The target was a phage head-tail connector protein from Coriobacteriales.

Target sequence: MALLDEVRSAVRVSDGYYDPELKTLIDAALFDMQNKGVLKEFIGDDENSYPAIVKQAIVLFAKANFGLDNDEADRFMRTYNVIVCSLLNGTGGIAGVGK

Starting nanobody, numbered sequentially along the chain: QVQLVESGGGLVQAGGSLRLSCAASGRTSGIFAMGWFRQAPGKEREIVGAIAWPSGSTYYADSVRGRVTISRDYAQNTVYLQMNSLKPEDTAVYYCAAILRFNGLSPLDEEAYDYWGQGTQVTVSS

All structures and binding effects were computed, and only experiment could confirm them.

The first variant combined P54M, F102S and P107N. The binder's Pro54 had packed against target Phe31, its Phe102 against target Thr24, Ala28 and Phe31, and its Pro107 against target Thr24. The variant was predicted to engage the target far less strongly than the starting sequence did. No reliable binding mode emerged, perhaps because two nonpolar contacts had been given to small polar residues.

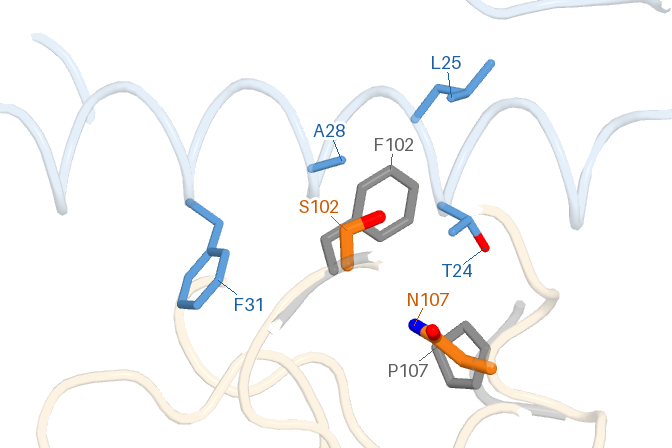
F102S and P107N overlaid on the parent's pose near target Thr24, Leu25, Ala28 and Phe31, with old side chains gray, new ones orange and target residues blue. Throughout, dashed lines are the polar contacts of just the one model drawn; the text counts only contacts that most of the models share.

S106L replaced a CDR3 serine that only grazed target Thr24. The predicted effect on binding was favorable. Leucine packed against target Pro20, Glu21 and Thr24, probably burying surface that serine was too short to cover. This variant became the parent sequence.

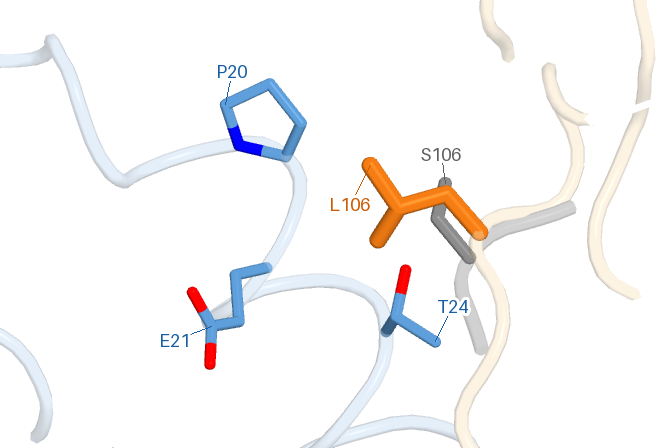
S106L beside target Pro20, Glu21 and Thr24.

P54V altered CDR2, where the proline now lay against target Asp27, Leu30 and Phe31. The substitution improved predicted binding and was carried forward. Valine packed against target Leu30, Gln34 and Ile43, and its branched side chain plausibly suited this largely aliphatic patch. The binder's Tyr59 gained a hydrogen bond to target Asp27, while its Ser55 lost a backbone bond to that residue.

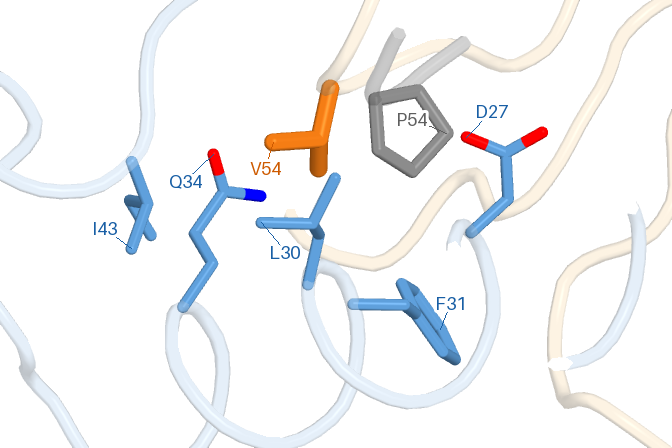
P54V with target Asp27, Leu30, Phe31, Gln34 and Ile43.

A52S added a hydroxyl to a CDR2 alanine that packed against target Asp27. The result was a much worse binder in the prediction. Serine formed a hydrogen bond to Asp27, but the binder's Val54 lost contact with target Ile43. The new bond may not have repaid the cost of burying a polar group.

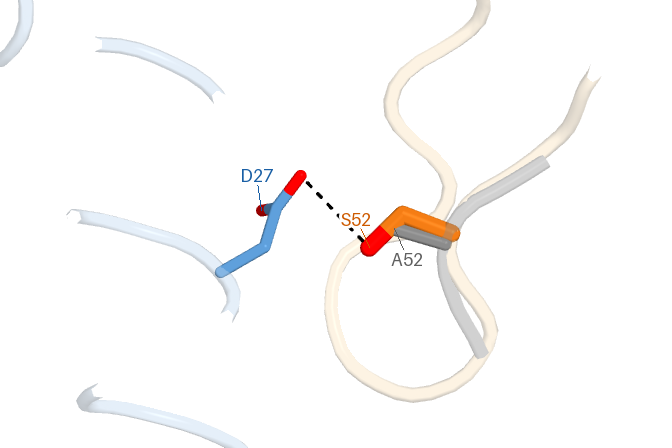
A52S beside target Asp27.

V54A shortened the side chain that touched target Leu30, Gln34 and Ile43. Relative to the parent sequence, the computed outcome was a large loss. Of those contacts alanine kept only Leu30, and the binder's Tyr74 no longer packed against target Lys40. A backbone hydrogen bond from position 54 to Lys40 apparently could not replace the missing packing.

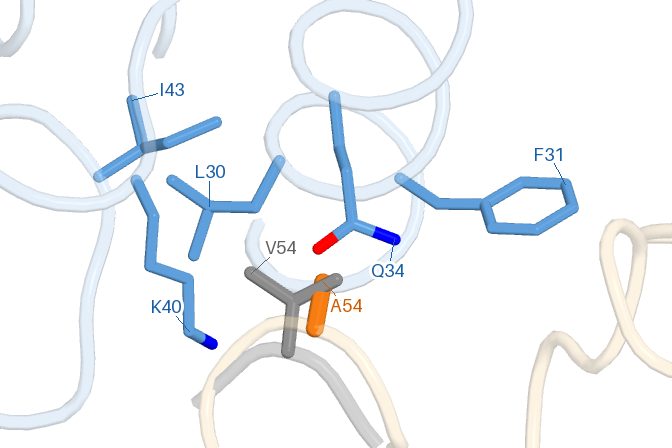
V54A with target Leu30, Phe31, Gln34, Lys40 and Ile43.

A52S and V54A were then joined with L106D, altering the contacts with target Asp27, with the Leu30 patch, and with Pro20 and Thr24, respectively. Predicted affinity weakened sharply, and the complex could not be modelled with confidence. The first two substitutions had each been damaging alone, so the aspartate's share was unknown.

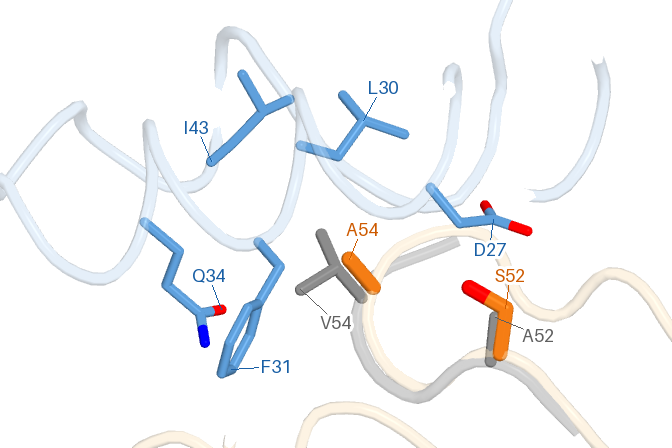
V54A and A52S overlaid on the parent's pose near target Asp27, Leu30, Phe31, Gln34 and Ile43.

The next variant carried G30F, A52K and L100V. The binder's Gly30 and Leu100 had only brushed target Phe31, while its Ala52 rested on target Asp27. It was predicted to engage the target far less strongly than the parent sequence did, with no dependable placement. Lysine could in principle pair with aspartate, but may have been too long for this site.

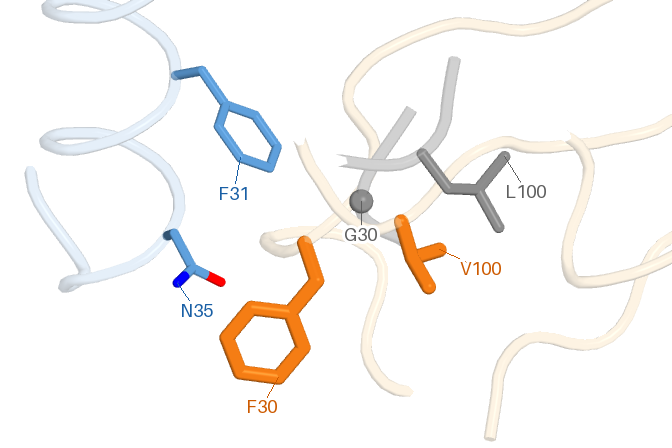
G30F and L100V near target Phe31 and Asn35.

S55E replaced a CDR2 serine that hydrogen-bonded to target Asp27. The computed effect was strongly unfavorable, and no convincing complex was found. Target Asp27, Asp45 and Glu47 all lay nearby, making repulsion of the added carboxylate a likely cause.

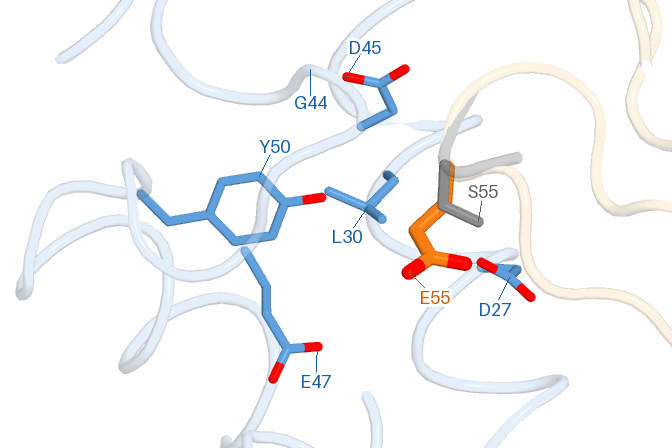
S55E overlaid on the parent's pose among target Asp27, Leu30, Gly44, Asp45, Glu47 and Tyr50.

G30N gave a side chain to the CDR1 glycine that skimmed target Phe31. The substitution did not appreciably move predicted binding and was not retained. Asparagine touched target Phe31 and Asn35 only lightly, presumably too little to matter.

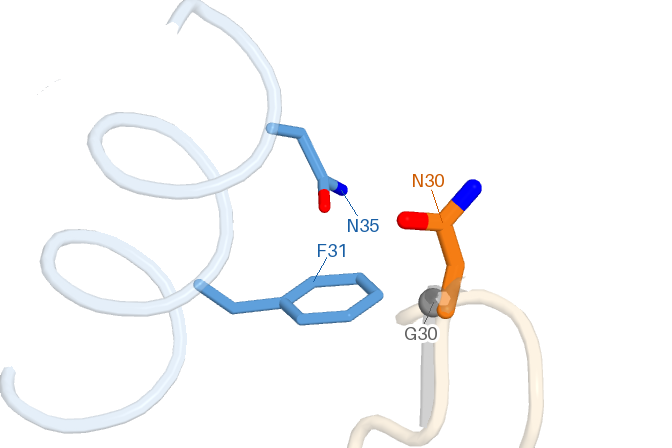
G30N beside target Phe31 and Asn35.

S55A, Y59T and L105I were tested together. The binder's Ser55 and Tyr59 had both hydrogen-bonded to target Asp27, Tyr59 also packed on target Lys23 and bonded to its backbone, and Leu105 grazed target Thr24. The prediction was a much worse binder, without a credible binding mode. Removing two partners of Asp27 may have been responsible, although no substitution was isolated.

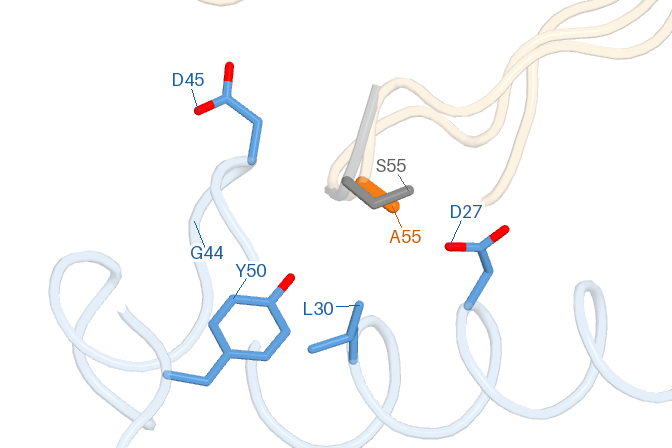
S55A overlaid on the parent's pose near target Asp27, Leu30, Gly44, Asp45 and Tyr50.

Another variant combined F32M, S55N and F102Y. The binder's two phenylalanines had both packed against target Ala28 and Phe31, with Phe32 also reaching target Asp27 and Phe102 target Thr24; its Ser55 bonded to Asp27. The computed outcome against the parent sequence was a large loss. The binder could not be placed reliably, possibly because the ring at position 32 or the serine's bond had gone.

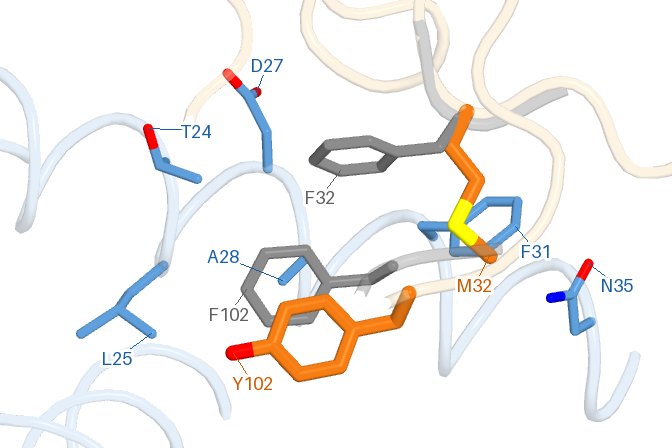
F102Y and F32M overlaid on the parent's pose near target Thr24, Leu25, Asp27, Ala28, Phe31 and Asn35.

P107N was examined alone, replacing the CDR3 proline that packed against target Thr24. It greatly weakened predicted affinity and left the binding mode uncertain. Proline restricts the backbone, so it may have held the loop in shape as well as supplying a nonpolar contact.

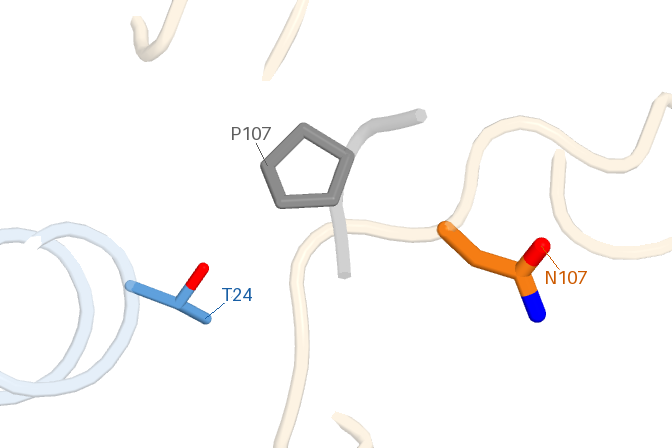
P107N beside target Thr24.

F102Y alone added a hydroxyl to the ring lying on target Thr24, Ala28 and Phe31. This variant was predicted to engage the target about as strongly as the parent sequence, which remained in place. Tyrosine kept all three contacts, suggesting that the earlier loss with F32M and S55N owed more to those substitutions.

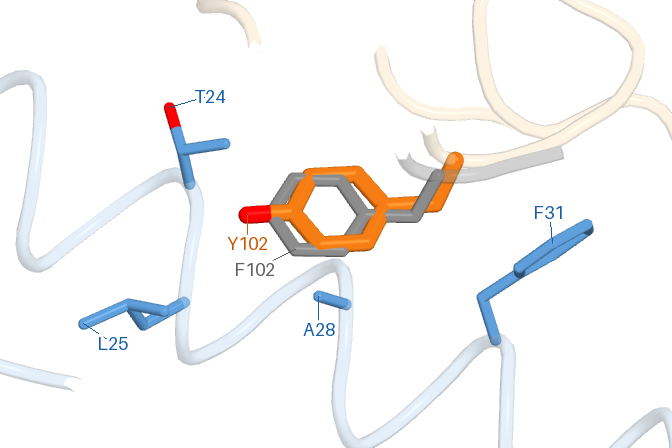
F102Y with target Thr24, Leu25, Ala28 and Phe31.

P107F put an aromatic ring in place of the proline touching target Thr24. Its modelled effect on binding was unfavorable. Phenylalanine packed against target Asp27 instead, while the binder's Leu106 lost target Thr24 and its Thr58 lost a backbone hydrogen bond to target Lys23. With both a polar and a nonpolar replacement faring worse, proline's shape seemed to matter.

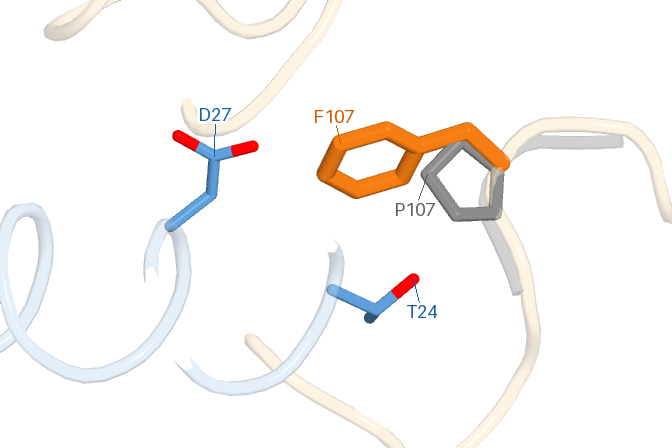
P107F with target Thr24 and Asp27.

I31M changed a CDR1 isoleucine that made only slight contact with target Phe31. It left predicted binding essentially unmoved and was not carried forward. Methionine remained just as peripheral, and a new backbone hydrogen bond from the binder's Val54 to target Lys40 brought no evident benefit.

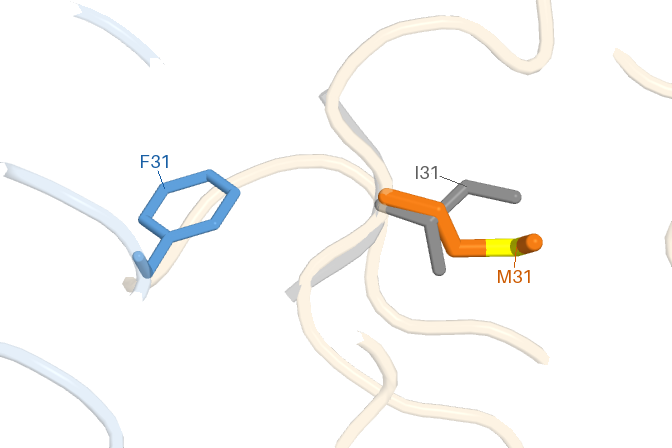
I31M beside target Phe31.

F32T, V54L and Y59R altered all at once the binder's packing on target Asp27, Ala28 and Phe31, its contact with the Leu30 patch, and its bonds to target Lys23 and Asp27. The variant was a far worse binder by prediction, and no trustworthy complex resulted. Losing two aromatic rings was a plausible cause, but the individual effects could not be separated.

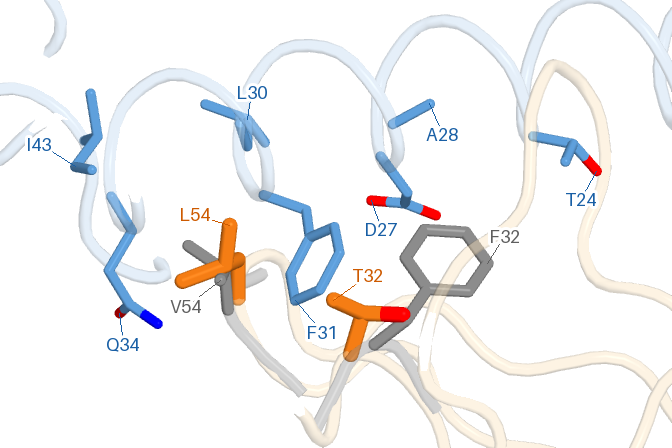
V54L and F32T overlaid on the parent's pose near target Thr24, Asp27, Ala28, Leu30, Phe31, Gln34 and Ile43.

G30N was then combined with S55W and F102W. The binder's Gly30 had grazed target Phe31, its Ser55 had bonded to target Asp27, and its Phe102 had packed on target Thr24, Ala28 and Phe31. The computed outcome relative to the parent sequence was a gain, and all three were kept. Trp55 packed against target Leu3, Lys23, Ile26 and Leu30 and hydrogen-bonded to Glu47. Trp102 covered target Thr24, Leu25, Ala28 and Phe61, while Asn30 packed on target Phe31 and Gln34 and bonded to Asn35. The binder's Tyr59 gained bonds to target Thr24, although its Val54 lost target Ile43. Since G30N alone had been neutral, broader nonpolar burial by the tryptophans was the likeliest explanation, but neither was tested singly.

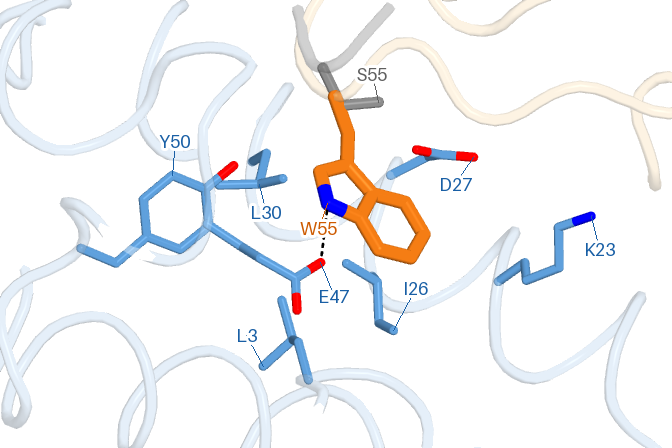
S55W among target Leu3, Lys23, Ile26, Asp27, Leu30, Glu47 and Tyr50.

The best design overall carried G30N, P54V, S55W, F102W and S106L. It was predicted to bind far better than the starting nanobody, through a confidently modelled interface.

Final sequence: QVQLVESGGGLVQAGGSLRLSCAASGRTSNIFAMGWFRQAPGKEREIVGAIAWVWGSTYYADSVRGRVTISRDYAQNTVYLQMNSLKPEDTAVYYCAAILRWNGLLPLDEEAYDYWGQGTQVTVSS

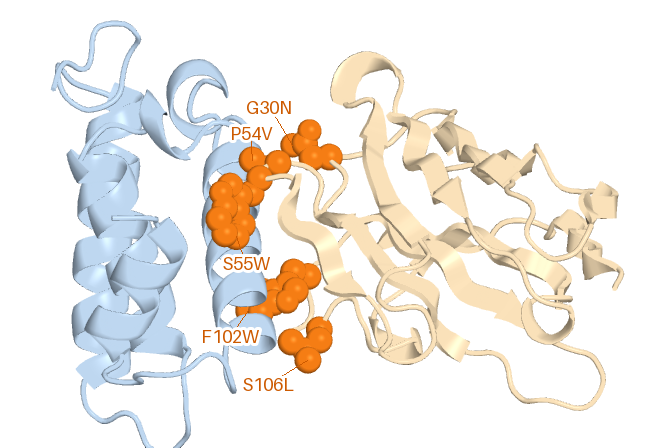
The final complex, with the target pale blue, the binder pale orange and the substituted side chains as orange spheres.

The predictions favored broad nonpolar coverage of the target's helical face from Pro20 to Asn35. On the binder, this meant leucine at 106, valine at 54, an aromatic ring at 102 and, in combination, tryptophans at 55 and 102. Ala52 and Pro107 were best left alone. Phe32 and Tyr59 also carried the interface, although they were only ever replaced alongside other residues.

Polar contacts completed the modelled site: the binder's Ser57 and Tyr59 bonded to target Asp27, its Tyr74 to target Gln34, and its Arg72 formed a salt bridge with target Asp45. The predictions disfavored a negative charge at 55, a hydroxyl at 52, a shortened side chain at 54, and trading close packing for an extra hydrogen bond.